A leucine one place short of the C terminus stood out in this site, where the starting antibody Fv wrapped it in side chains from CDR-H2. The target was a bacterial DUF1874 domain-containing protein.

Target sequence: MKLGLLNTSICTACGTFKLEDLTIEEAKKIAKENKNNLLSAIGHDSTAEIMSEILEVPVEVNRIQFVQEAGQAALVFKILGRPKEGQILDKKAVEEIGYKFQLLGRLD

Starting design: VH: QVQLVQSGAEVKKPGASVKVSCKASGYSSIVYPLHWVRQAPGQGLEWMGYIFLFQGLAKYNEKFKGKATMTSDTSASTAYMELSSLRSDDTAVYYCARLPLKSSDGTSYWGQGTTVTVSS VL: DIVMTQSPSTLSASVGDRVTITCKASQSINKYLAWYQQKPGKAPKLLISDASSLQSGVPSRFSGSGSGTEFTLTISSLQPDDFATYFCQQYYSPYLTFGQGTKLEIK

This is the structural model for those sequences.
């Protein structure tokens, strides 16, 4: 079972989900422990690159519709605002805007 | 490389409780829920439920709600299952395991089992 | 709940025999079926997942087939090490269920 990588917290089916905020250190640990078992649903190169830099693991670009299964977790990257028009979205810009990671577990 | 090591055998009297532990090494607590399975003497395998160790989020087989309580200690990579109000028909081997799920990689790992004996 | 029914409950066979164990589901489970081998005093060992996918290190004399509601485990030529109890398990539903088991005994 792969750990999902998402840029939005969404319940993809009817079921019981638990969403929790993570510290950056918790998010890094989770990503590193599962680096060979990731399923990215990150559709933009810039987002994948930023996540790769922050998490210190490779994050692939993958334009799929993620459907979370019972017993599967997903790591959610959330940017807490919008970049300025014309701004290149990089790690520095995201740190200025603010971001967080969340863990989305699906029970059933 | 995944190892699941369980606590030792327990002998209990009816009405007591018992807490079985399962320590995981090489196990990803986020990606692979940890399952509990029981096997009464001479009987088949019975799924009790699973837990996400990191979140402590547990799903129970309805048969064992009120009997079993699953918890976790993420810092110790350890799952626990407590059985309450023990009866003689709770005598069984209790396994912790990684089992196949619909979106899993189709692998399985089992602890060595913990024998719980309930006798007067 | 998805009920898994194995047949036979007990099977007597000799070394070199070909044996087949059947597992029937109460509803379609697609391919989401696992087969386990269990020896006395030991934890179960996964042999086959997704109905037909042989696990690493499992001898090629073991094979699985089926989809939907009917599944078979076949051992093409029994070896002394194969005398054990065999279980099927469905994982189509997150509410997992096992078959009741088939004890394979030496004749």
């Amino acid at each position: 079972m792969k750990l999902g990588l998402l840029n939005t917290s969404i319940c993809t089916a009817c079921g019981t989900f638990k969403l929790e905020d993570l510290t950056i250190e918790e998010a890094k640990k989770i990503a590193k422990e599962n680096k060979n078992n990731l399923l990215s649903a990150i559709g933009h190169d810039s987002t994948a690159e930023i996540m790769s830099e922050i998490l210190e693991v490779p994050v692939e670009v993958n334009r799929i519709q993620f459907v979370q299964e019972a017993g599967q977790a997903a790591l959610v990257f959330k940017i807490l605002g919008r970049p300025k028009e014309g701004q290149i979205l990089d790690k520095k810009a995201v740190e200025e805007i603010g971001y967080k990671f969340q863990l989305l577990g699906r029970l059933d | 490389q995944v190892q699941l090591v369980q606590s030792g055998a327990e002998v209990k009297k009816p009405g007591a409780s018992v807490k079985v532990s399962c320590k995981a090494s090489g196990y990803s607590s986020i990606v692979y829920p940890l399952h509990w399975v029981r096997q009464a003497p001479g009987q088949g395998l019975e799924w009790m439920g699973y837990i996400f160790l990191f979140q402590g989020l547990a799903k129970y087989n309805e048969k064992f709600k009120g009997k079993a309580t699953m918890t976790s200690d993420t810092s110790a990579s350890t799952a626990y299952m407590e059985l309450s109000s023990l009866r003689s028909d709770d005598t069984a081997v209790y396994y912790c395991a990684r089992l196949p799920l619909k979106s899993s990689d189709g692998t399985s790992y089992w602890g060595q089992g913990t024998t719980v004996t309930v006798s007067s | 709940d998805i009920v898994m029914t194995q047949s036979p409950s007990t099977l007597s066979a000799s070394v070199g025999d070909r044996v087949t164990i059947t597992c029937k589901a109460s509803q379609s489970i697609n391919k989401y079926l696992a087969w386990y081998q269990q020896k006395p005093g030991k934890a179960p060992k996964l042999l086959i997942s997704d109905a037909s996918s042989l696990q690493s290190g499992v001898p090629s004399r073991f094979s699985g087939s089926g989809s939907g509601t009917e599944f078979t485990l076949t051992i093409s030529s029994l070896q002394p090490d194969d005398f054990a109890t065999y279980f099927c398990q469905q994982y189509y539903s997150p509410y997992l269920t096992f078959g009741q088991g088939t004890k394979l005994e030496i004749k």

All structures, and the direction of every change in binding, were computed predictions that no measurement confirmed. Numbering is sequential along each chain. Antibody residues carry VH or VL, and unprefixed residues are the target's. Each step was made on, and compared with, the best design so far, called the reference.

## Step 1: VH Ser28Tyr

VH Ser28, in CDR-H1, only grazed Asn34 on a target helix. Its replacement by tyrosine was inferior by the score. The ring could not be placed with confidence, so the cause remained unclear.

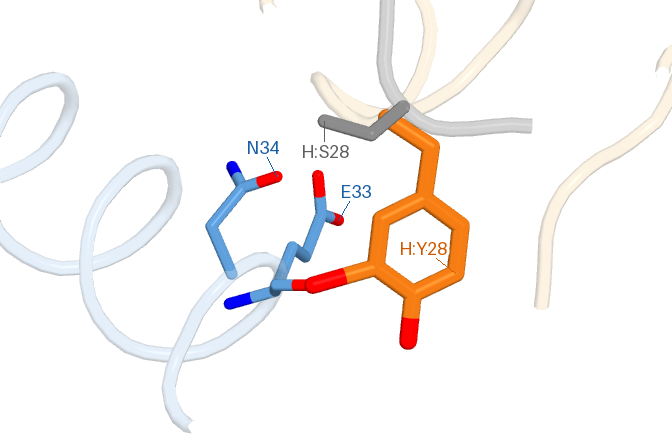
VH Ser28Tyr near Glu33 and Asn34, with the old side chain gray, the new one orange and target residues blue. Throughout, dashed lines are the polar contacts of just the one model drawn; only those that persist from model to model count as bonds in the text.

## Step 2: VH Phe54Arg + Leu57Met

In CDR-H2, VH Phe54 lay against Leu22 and Leu103, and VH Leu57 against Leu107. The pair was far superior by the score and became the reference. The arginine kept Leu103 and formed salt bridges with Glu20 and Glu26, while the methionine added Lys18 and Gly105. Nearby, VH Gln55 gained hydrogen bonds to the backbone of Leu103 and Gly105, and VH Phe52 reached Leu107. Charge pairing and closer packing probably helped, though this step could not separate them.

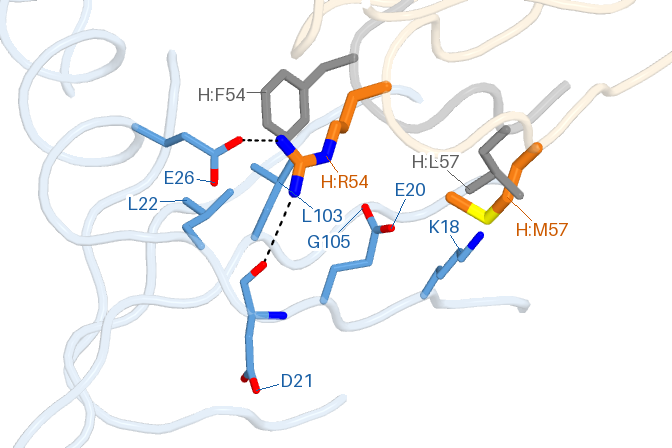
VH Phe54Arg + Leu57Met among Lys18, Glu20, Glu26, Leu103 and Gly105.

## Step 3: VH Met57Leu

VH Met57 stretched across Lys18, Gly105 and Leu107. Restoring leucine gave an inferior design. It touched only Leu107, and VH Gln55 lost its bond to Gly105, suggesting that leucine fitted these strands less well and that methionine had contributed to the earlier gain.

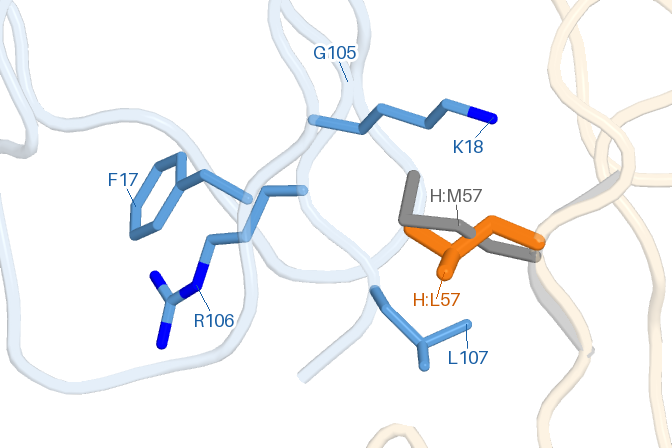
VH Met57Leu beside Lys18, Gly105 and Leu107.

## Step 4: VH Tyr50Phe

VH Tyr50, in CDR-H2, rested on Leu107 and hydrogen-bonded to the backbone of Gly71 and Leu107. Phenylalanine came out about level, and the reference stood. The ring still met Leu107, so the hydroxyl apparently added little, perhaps because its bonds merely replaced bonds to water.

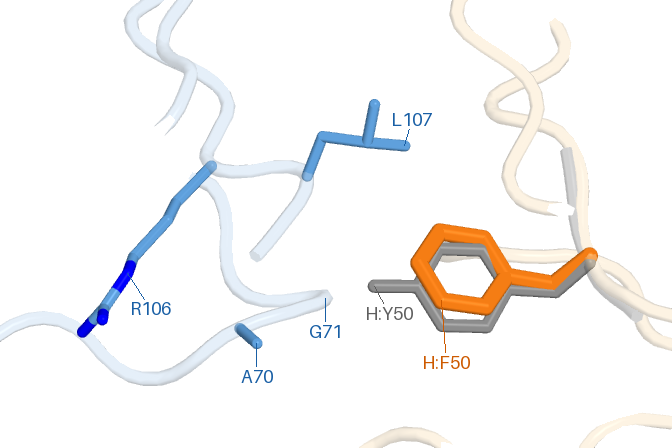
VH Tyr50Phe next to Gly71 and Leu107.

## Step 5: VH Arg54Tyr

VH Arg54 bridged Glu20 and Glu26 while leaning on Leu103. By the score, tyrosine was inferior. It covered Leu22 and Leu103 and hydrogen-bonded to Glu26, but a neutral hydroxyl was probably a poor substitute for a positive charge between carboxylates.

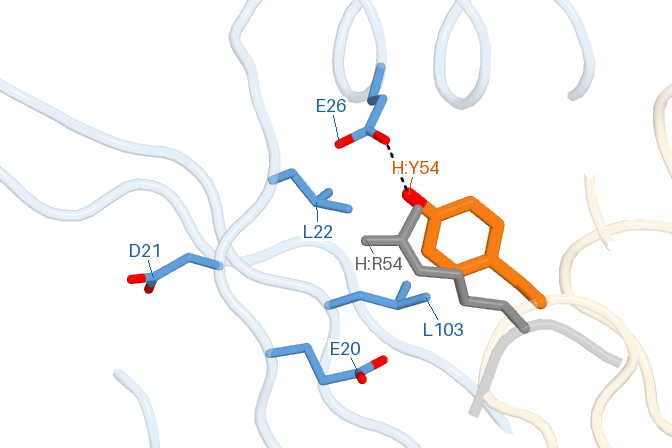
VH Arg54Tyr with Glu20, Leu22, Glu26 and Leu103.

## Step 6: VH Met57Thr

Threonine replaced the methionine spanning Lys18, Gly105 and Leu107. The score hardly moved, and methionine stayed. Threonine gave up Gly105 but held Lys18 and Leu107. Since leucine had missed Lys18, that contact may have mattered more than side-chain length.

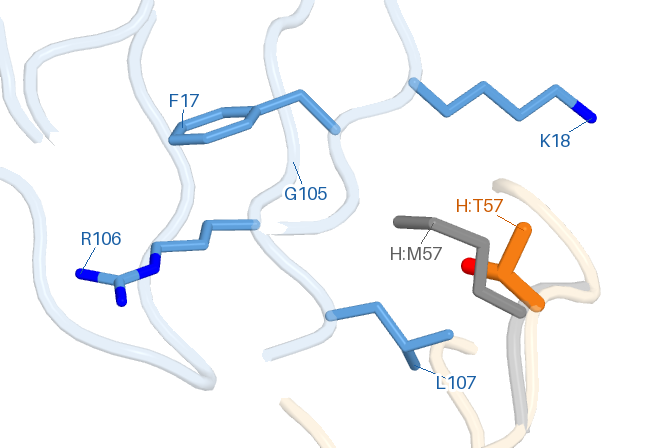
VH Met57Thr against Lys18, Gly105 and Leu107.

## Step 7: VH Phe52His

The ring of VH Phe52, in CDR-H2, sat on Gly71, Arg106 and Leu107. Histidine proved inferior. It kept Gly71 but traded the remaining packing for a hydrogen bond to the Arg106 backbone, which may not have repaid the cost of partly burying a polar ring.

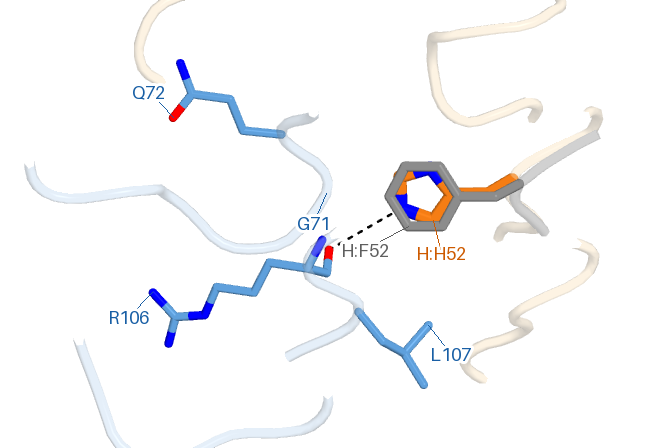
VH Phe52His near Gly71, Arg106 and Leu107.

## Step 8: VH Arg54Phe + Gln55Asp

VH Arg54 paired with Glu20 and Glu26, and VH Gln55 hydrogen-bonded to the backbone of Lys18, Leu103 and Gly105. Together the replacements were far inferior by the score. Phenylalanine offered packing without salt bridges, while aspartate lost the glutamine's side-chain bonds and sat close to Glu20. Removing a positive charge and adding a negative one probably both hurt at this acidic patch.

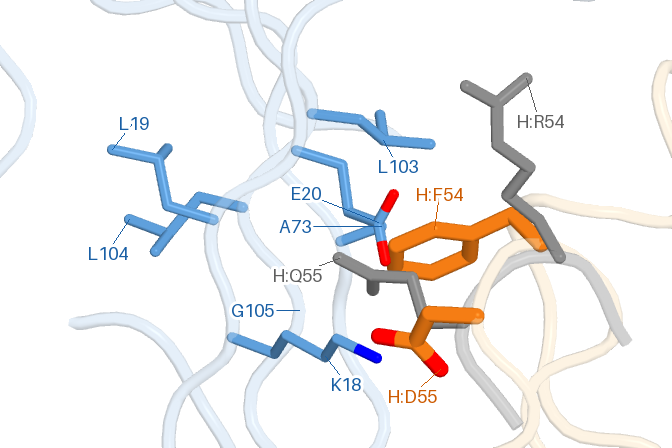
VH Arg54Phe + Gln55Asp amid Lys18, Glu20, Leu103 and Gly105.

## Step 9: VH Ser28Tyr + Ser104Val

In this reference VH Ser28 touched Glu33 and bonded to it through its own backbone, while VH Ser104, in CDR-H3, brushed Met1. The result was roughly a tie and was not kept. Tyrosine skimmed Glu33 and valine skimmed Lys2, as might be expected of peripheral positions. The contacts did not explain why tyrosine had fared worse in step 1.

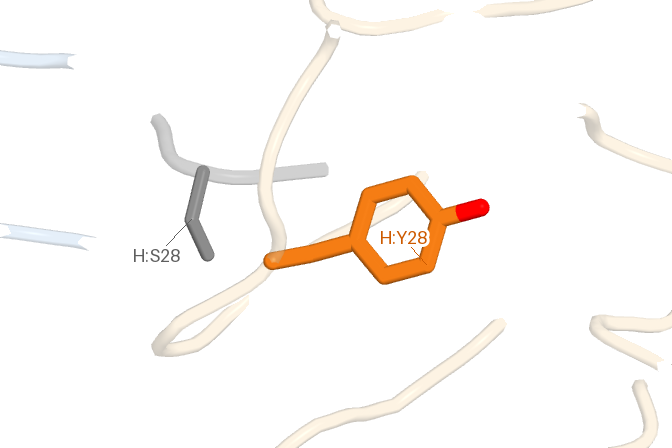
VH Ser28Tyr, with the old binder laid onto the new pose and no target residue near enough to draw.

## Step 10: VH Gln55Ser + Ser103Gln

VH Gln55 reached the backbone of the target's strands, and VH Ser103, in CDR-H3, shared a main-chain hydrogen bond with Lys2. This combination was inferior. The new serine stayed on Lys18 but lost the side-chain bonds, and VH Arg54 let go of Glu20. The new glutamine kept the Lys2 bond and touched Glu69, leaving the shortening in CDR-H2 as the likelier, though unisolated, cause.

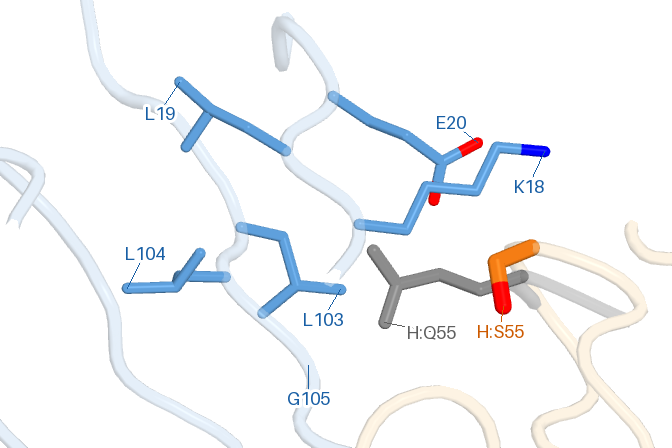
VH Gln55Ser beside Lys18, Glu20, Leu103 and Gly105.

## Step 11: VH Arg54Tyr + Ser103Gly

VH Arg54 held its glutamates, and VH Ser103 the Lys2 backbone. Replacing both left the design far inferior. Tyrosine hydrogen-bonded to Glu20, glycine made no lasting contact, and VH Tyr32 slipped off Met1. The drop exceeded that for tyrosine alone, so glycine may have added a cost by loosening CDR-H3.

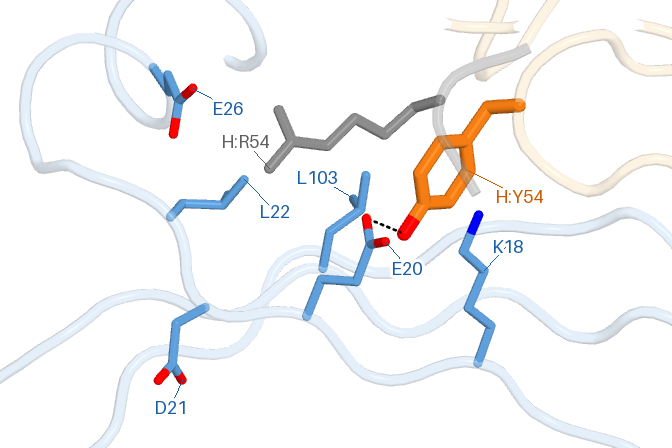
VH Arg54Tyr near Lys18, Glu20, Glu26 and Leu103.

## Step 12: VH Tyr50Leu + Gln55Trp

Both old side chains bonded to target backbone, VH Tyr50 at Gly71 and Leu107, and VH Gln55 at Lys18, Leu103 and Gly105. By the score this variant was far inferior. Leucine had no stable hold on the target. Tryptophan packed broadly and bonded to Glu20 but forfeited the backbone bonds. VH Pro33, VH Phe52 and VH Met57 also lost contacts, suggesting that the pair disturbed how the loops were seated.

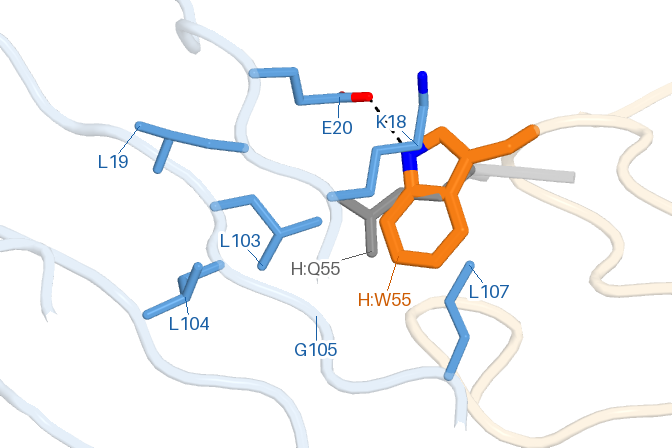
VH Gln55Trp among Lys18, Glu20, Leu103 and Leu107.

## Step 13: VH Phe52Thr

This replacement removed the ring lying on Gly71, Arg106 and Leu107. It scored about even with the reference, which was retained. Threonine made no persistent contact, so the ring seemed dispensable, and lost packing alone was unlikely to explain the histidine result.

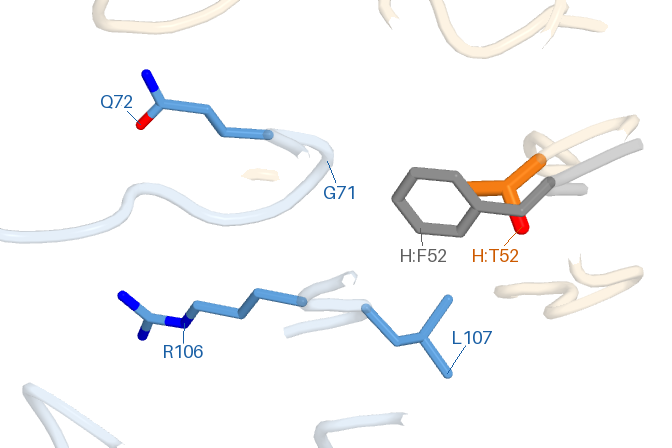
VH Phe52Thr with Gly71, Arg106 and Leu107.

## Step 14: VH Tyr27Glu

VH Tyr27, in CDR-H1, leaned on the helix at Lys29 and Ile30, its backbone bonded to Glu33. Glutamate was superior by the score and entered the reference. It made only glancing contact with Glu33, so direct contacts did not account for the gain. Longer-range attraction to Lys29 or an easier fit of the loop was possible.

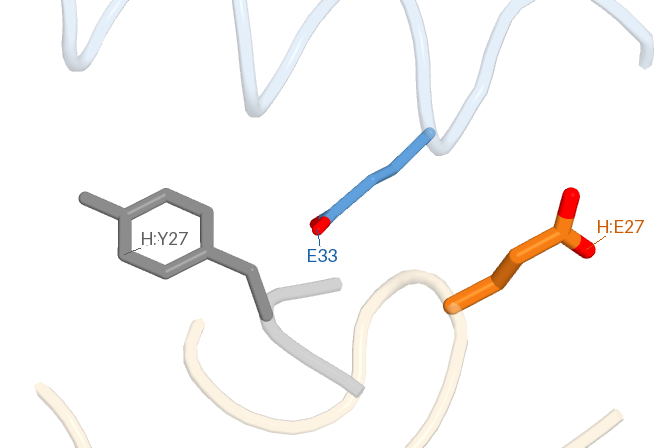
VH Tyr27Glu near Glu33, with the old binder laid onto the new pose.

## Step 15: VH Arg54Phe

VH Arg54 still joined Glu20 and Glu26 and touched Leu103. The original phenylalanine, restored alone, was inferior. It lay against Glu20, Leu22 and Leu103 without salt bridges, a good indication that this patch favored charge over extra hydrophobic surface.

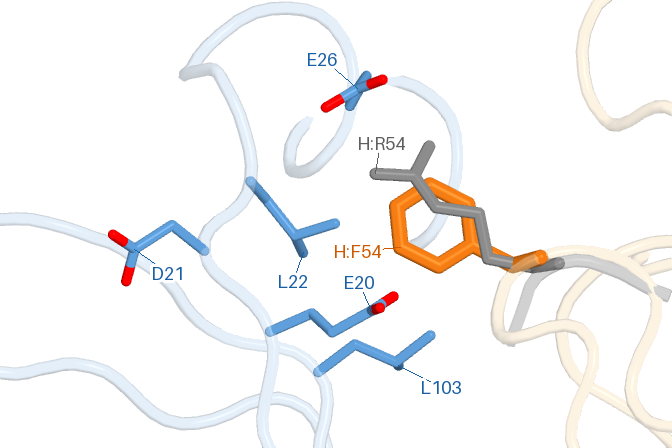
VH Arg54Phe against Glu20, Leu22, Glu26 and Leu103.

## Step 16: VH Arg54His + Lys59Ala

VH Arg54 paired with the glutamates, while VH Lys59, also in CDR-H2, lay along Leu107 and formed a salt bridge with Asp108. The outcome was inferior by the score. Histidine, mostly uncharged at neutral pH, kept only Leu103, and alanine only Leu107. VL Pro94 and VL Tyr95 picked up Asp108, apparently without making good the lost charge pairs. The lysine's own share could not be separated.

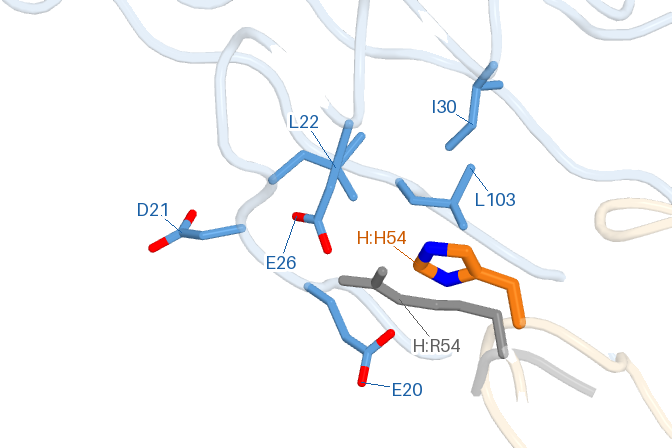
VH Arg54His beside Glu20, Glu26 and Leu103.

## Step 17: VH Ser103His + Asp105Ala

In CDR-H3, VH Ser103 now touched Glu69, and VH Asp105 hydrogen-bonded to the Met1 backbone. The double replacement was inferior. Histidine gained a bond to Glu69, but alanine scarcely reached Met1, and VH Tyr32 lost its hold there too. Releasing the N terminus probably outweighed the new bond.

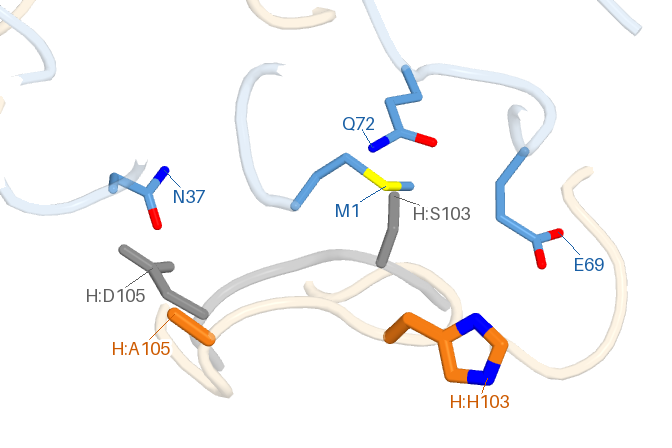
VH Ser103His + Asp105Ala with Met1, Asn37, Glu69 and Gln72.

## The final design and what the target favored

The best design carried VH Tyr27Glu + Phe54Arg + Leu57Met. It was far superior to the start by the score, and its interface was predicted with confidence.

Final design: VH: QVQLVQSGAEVKKPGASVKVSCKASGESSIVYPLHWVRQAPGQGLEWMGYIFLRQGMAKYNEKFKGKATMTSDTSASTAYMELSSLRSDDTAVYYCARLPLKSSDGTSYWGQGTTVTVSS VL: DIVMTQSPSTLSASVGDRVTITCKASQSINKYLAWYQQKPGKAPKLLISDASSLQSGVPSRFSGSGSGTEFTLTISSLQPDDFATYFCQQYYSPYLTFGQGTKLEIK

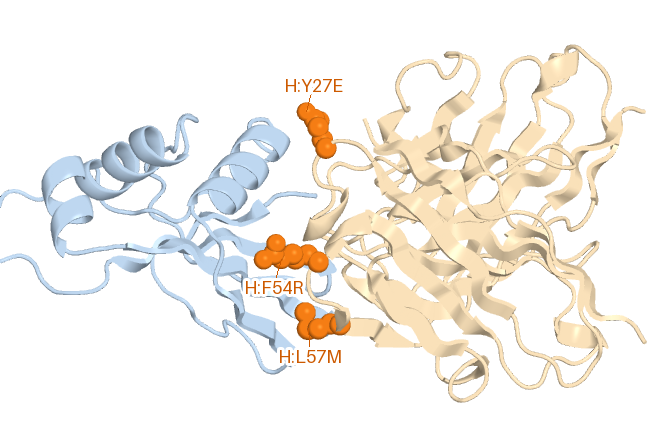
The whole final complex, with the target pale blue, the binder pale orange and side chains that differ from the start as orange spheres.

The predictions favored an interface carried by CDR-H2 on the target's strands. They called for arginine at VH 54 between Glu20 and Glu26, and for methionine or threonine at VH 57, touching both Lys18 and Leu107. They were also consistent with keeping VH Gln55 for its bonds to target backbone, VH Lys59 for Asp108 and VH Asp105 for Met1, although these were changed only in pairs. Glutamate was preferred to tyrosine at VH 27 for uncertain reasons, while VH 50 tolerated phenylalanine and VH 52 threonine.

The choices to avoid, on these predictions, were a neutral ring at VH 54, leucine at VH 57 and histidine at VH 52. With less certainty, the same went for a short, acidic or bulky side chain at VH 55, and for CDR-H3 replacements that let go of the target's N terminus.